Researcher: The surface this binder covers lies on RuvA, a Holliday junction branch migration subunit from Candidatus Roizmanbacteria. The binder is a 63-residue helical miniprotein.

Target: MIGKIKGTVSEIDGNEVLIETVSGLFYKVYFTNALLETIVENDEVEVYTYHLIREDSQMLFGFEHKKEYRLFELLLTVQGVGPKSAFMIVSESTGDKIINAVRQNDHAYFTRIKGLGKKTALKIILELSQKFHSEFTLLPDIPFSNEDQTVHDALLSLGFESKDIGDILSKISKDASIEDKLKEAIGLISSRT

Starting binder: MSFYAELFRKLVEKNGKKGAQRFINFFKVLYLNGVFSDEDEDDAIDLYFKAEAVRNGDFDVLN

What does it touch at the outset?

Modeller: Its first two helices cover a largely hydrophobic patch formed by target A154, L158, L182 and I186, bordered by E179 and K183. Its second and third helices also reach another patch, around target K119, L122 and L126. All structures and outcomes here are computed, and none is measured in an assay.

Researcher: The first trial combines L7->F, F26->A and F49->Y, one in each binder helix. What happens?

Modeller: The combination is predicted to bind worse. F7 reaches target I186, and Y49 adds a hydrogen bond to the target's K118 backbone. But A26 gives up target A154 and S157, retaining only L158. Losing that ring may outweigh the gains, though the mutations aren't separated.

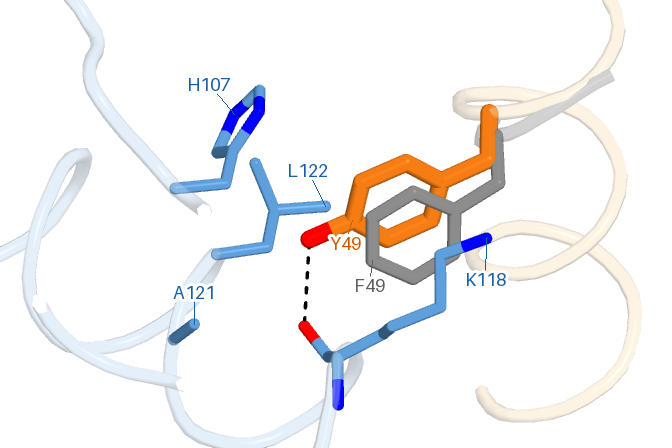
Binder mutation F49->Y near target H107, K118 and L122, with the old side chain gray, the new one orange and target residues blue. Throughout, dashed lines are the polar contacts of just the one model drawn; the text goes by what most predictions agree on, which may be fewer bonds.

Researcher: What about F27->L, V35->G and E52->D?

Modeller: This ranks lower, and no reliable pose emerges. Originally F27 touches target L122 and L126, V35 touches I178 and E179, and E52 hydrogen-bonds to N105. Every replacement is smaller, and glycine may loosen the loop, but the cause is unresolved.

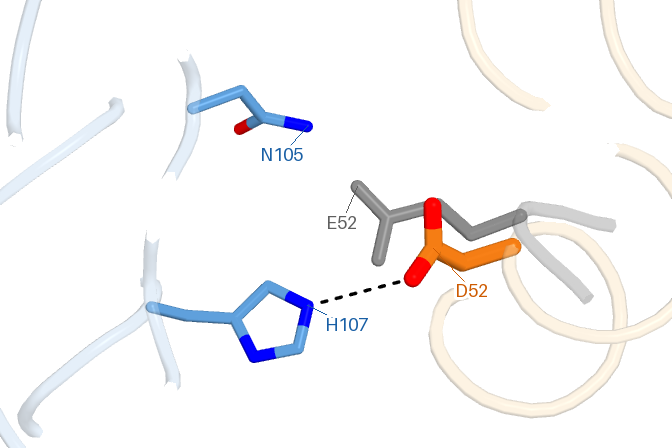
Binder mutation E52->D beside target N105 and H107.

Researcher: And V29->I, in the second helix?

Modeller: It is predicted to strengthen binding. Isoleucine lies against target D153 and A154, as valine does, and its extra carbon plausibly fills the space better. Binder S37 also gains a backbone hydrogen bond to target E179. This becomes the best design so far.

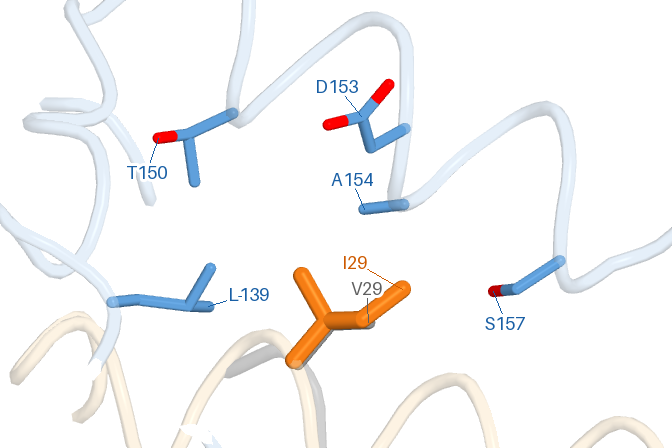
Binder mutation V29->I near target D153, A154 and S157.

Researcher: With I29 in place, what does Y48->Q do in the third helix?

Modeller: The ranking hardly moves. Glutamine still meets target L122, suggesting that this contact doesn't need an aromatic ring. The mutation isn't kept.

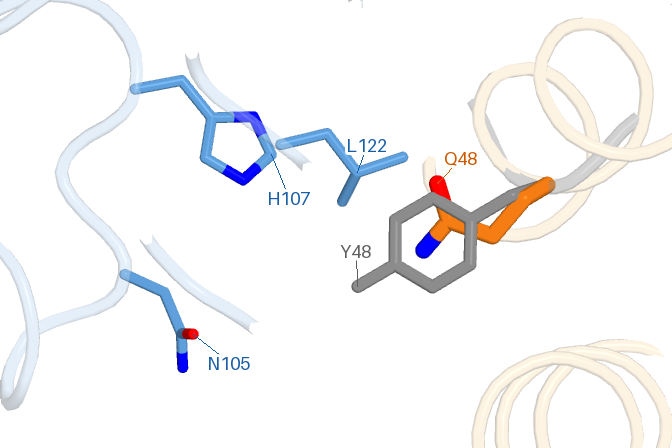
Binder mutation Y48->Q with target N105, H107 and L122.

Researcher: How do F27->W, N33->A and S37->R fare together?

Modeller: The predicted effect is about neutral, so they are left behind. W27 preserves contact with target L122 and L126. A33 only grazes target T150, which asparagine rests against, and R37 loses the bond to E179. Gains and losses could be cancelling.

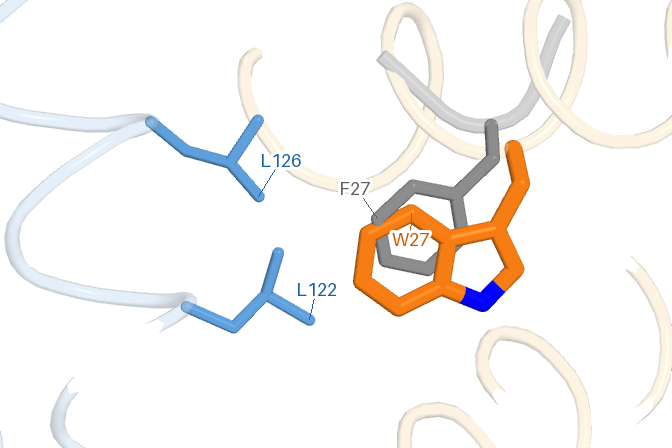
Binder mutation F27->W beside target L122 and L126.

Researcher: Next come F3->M and L11->R in the first helix, with N25->P in the second.

Modeller: They are predicted to weaken binding. M3 keeps target K183 but loses I186, and R11 leaves L158 for F160. Proline moves closer to target S157, yet lacks the backbone NH that supports a helix. Either thinner hydrophobic cover or helix strain could be responsible.

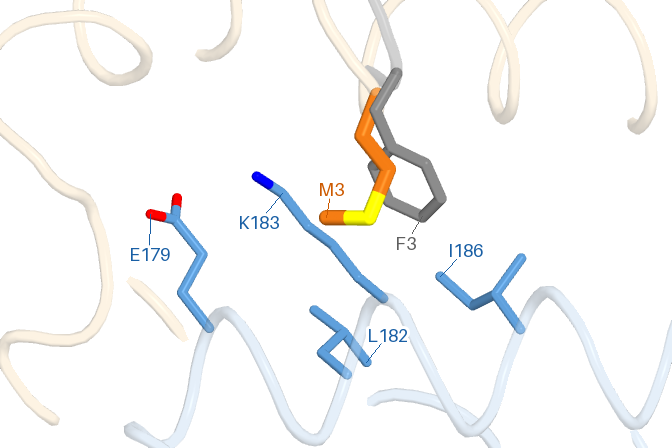
Binder mutation F3->M near target L182, K183 and I186.

Researcher: What does Y31->H do in the second helix?

Modeller: Predicted binding is essentially unchanged. Histidine retains contact with target K123 and L126 and the hydrogen bond to E127, so a smaller polar ring seems adequate. Tyrosine stays.

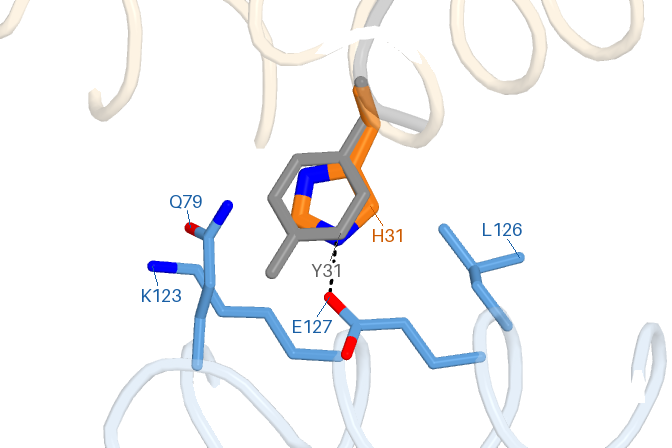
Binder mutation Y31->H with target K123, L126 and E127.

Researcher: And reversing a charge in the third helix, with E52->R?

Modeller: The predicted effect is negative. Glutamate's hydrogen bond to target N105 gives way to arginine resting against H107, and binder F27 loses target L126. Arginine's side chain cannot accept a hydrogen bond as glutamate's can, which may matter.

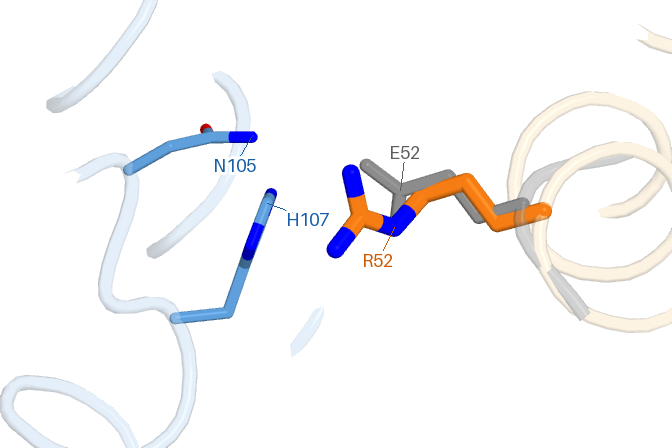
Binder mutation E52->R beside target N105 and H107.

Researcher: What about F26->L alone?

Modeller: That is predicted to bind worse. In the best design so far, the ring spans target A154, L158 and I186, whereas leucine misses I186. Together with the earlier trial containing alanine, this suggests that the site needs bulk and reach as well as hydrophobicity.

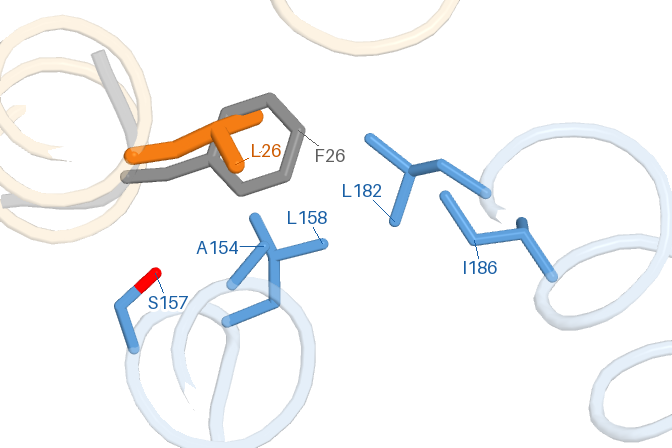
Binder mutation F26->L among target A154, L158, L182 and I186.

Researcher: Suppose Y4->H, L7->V and Y31->W come together.

Modeller: The design ranks far lower, and its placement on the target is uncertain. Beforehand, Y4 hydrogen-bonds to target E179, L7 covers L158 and I186, and Y31 bonds to E127. Shortening the first-helix side chains might undermine the hydrophobic patch, or tryptophan might crowd its site. The trial cannot distinguish these.

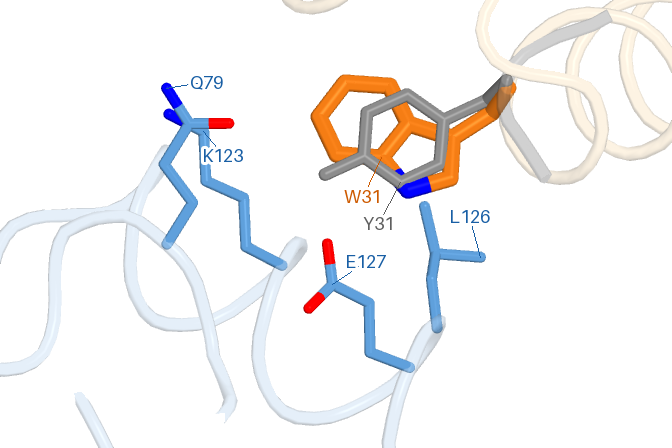
Binder mutation Y31->W near target K123, L126 and E127.

Researcher: How does V35->Y fare, in the loop after the second helix?

Modeller: It is predicted to weaken binding. Valine sits against target I178 and E179, while tyrosine keeps I178 but trades E179 for T150. Binder D40 also loses touch with target E179, so the large ring may disturb how the loop settles.

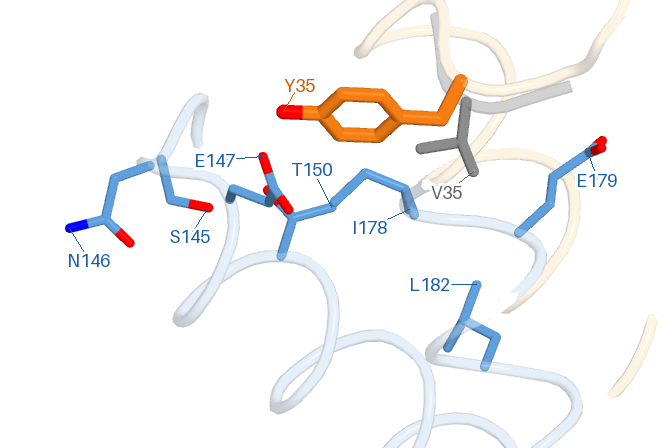
Binder mutation V35->Y near target T150, I178 and E179.

Researcher: And L30->V, back in the second helix?

Modeller: Here the predicted effect is positive. Both side chains touch target L182, so that contact doesn't explain the gain. Binder F26 recovers a backbone hydrogen bond to target S157, perhaps because valine lets the helix sit closer. V30 joins I29 in the best design so far.

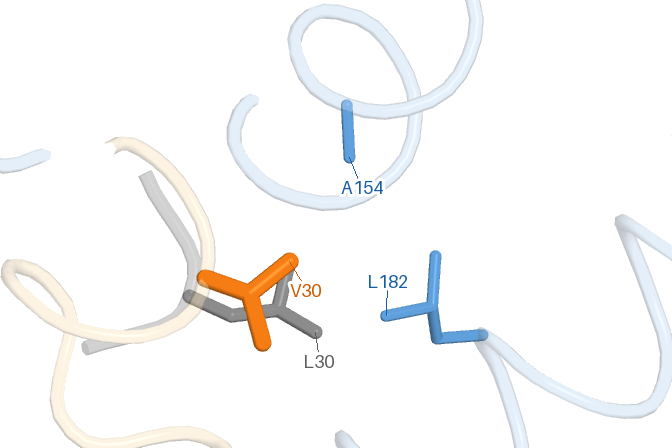
Binder mutation L30->V beside target A154 and L182.

Researcher: What follows from E6->K in the first helix, with D40->S and I45->K in the third?

Modeller: The design ranks higher, and all three carry forward. D40 forms a salt bridge with target K183 but sits near the like-charged E179. Serine instead hydrogen-bonds to E179, plausibly relieving repulsion. Position 6 has no lasting target contact either way, and K45 gives up isoleucine's contacts with target K119 and L122. The pose shifts, loosening the hold on that second patch, and no mutation can take sole credit.

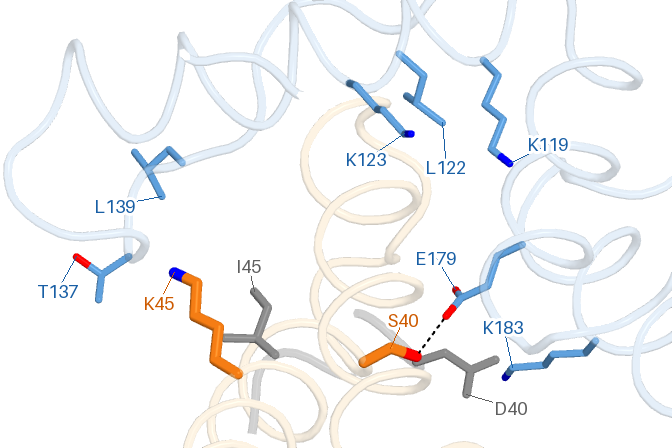
Binder mutations D40->S and I45->K with target K119, L122, E179 and K183.

Researcher: On that background, what about L32->K, N56->D and F59->W?

Modeller: These are predicted to bind better and are kept. The pose moves again, and position 32 exchanges a backbone hydrogen bond with target N105 for a salt bridge with target E37. Positions 56 and 59 make no persistent target contact before or after. The charge pairing is an appealing explanation, but the other mutations could act through the fold.

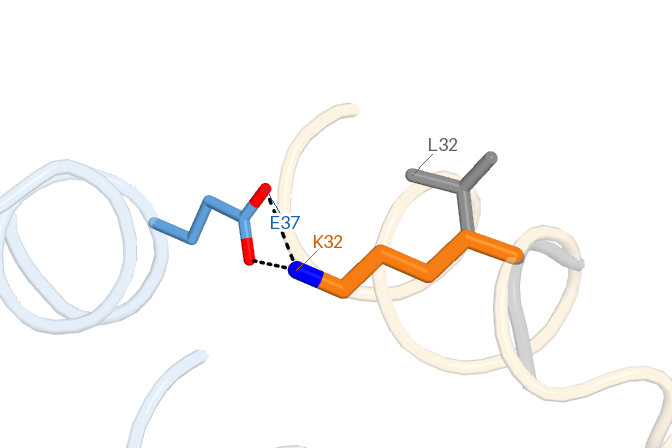
Binder mutation L32->K beside target E37, with the old binder laid onto the new pose.

Researcher: And F3->I, in the first helix?

Modeller: It ranks lower. Isoleucine still touches target K183 and I186, but the pose shifts and binder L11 loses target L158. The flat ring may seat this helix better than a branched side chain does.

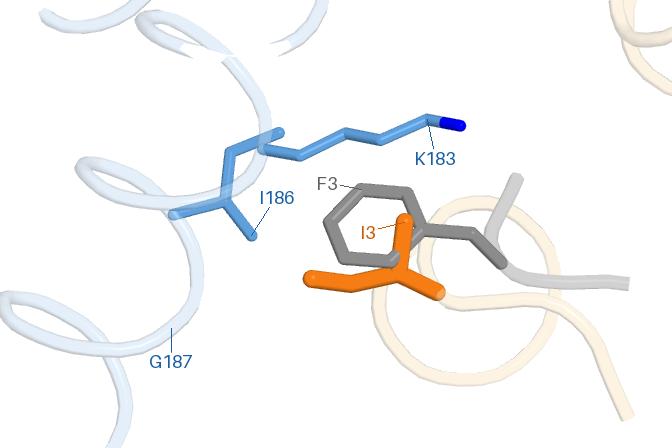
Binder mutation F3->I near target K183 and I186.

Researcher: Which design comes out best overall?

Modeller: The one carrying E6->K, V29->I, L30->V, L32->K, D40->S, I45->K, N56->D and F59->W. It is predicted to bind far better than the start, with a confidently modelled interface.

Final binder: MSFYAKLFRKLVEKNGKKGAQRFINFFKIVYKNGVFSDESEDDAKDLYFKAEAVRDGDWDVLN

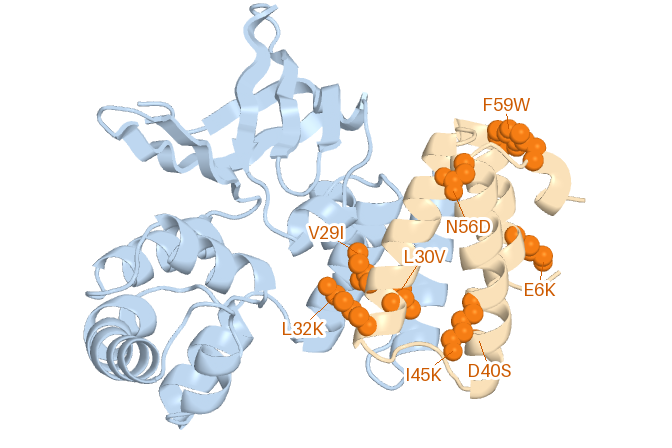
The final complex, with the target pale blue, the binder pale orange and side chains that differ from the start as orange spheres.

Researcher: So what does this target want from a binder?

Modeller: The predictions favor hydrophobic cover over target A154, L158, L182 and I186. That means phenylalanine at binder positions 3 and 26, isoleucine at 29, and compact valines at 30 and 35. Leucines at 7 and 11 complete the cover, though neither is tested alone.

Around the edge, the favored design meets acidic target residues with hydrogen-bond donors or positive charges. Binder Y4, S37 and S40 bond to target E179, while binder K32 and R22 pair with target E37 and D43. The starting patch around target L122 drops out of the final interface and appears dispensable.

The predictions argue against shrinking binder F26, putting isoleucine at 3 or placing a bulky ring at 35. Less certainly, they discourage an acidic side chain beside target E179.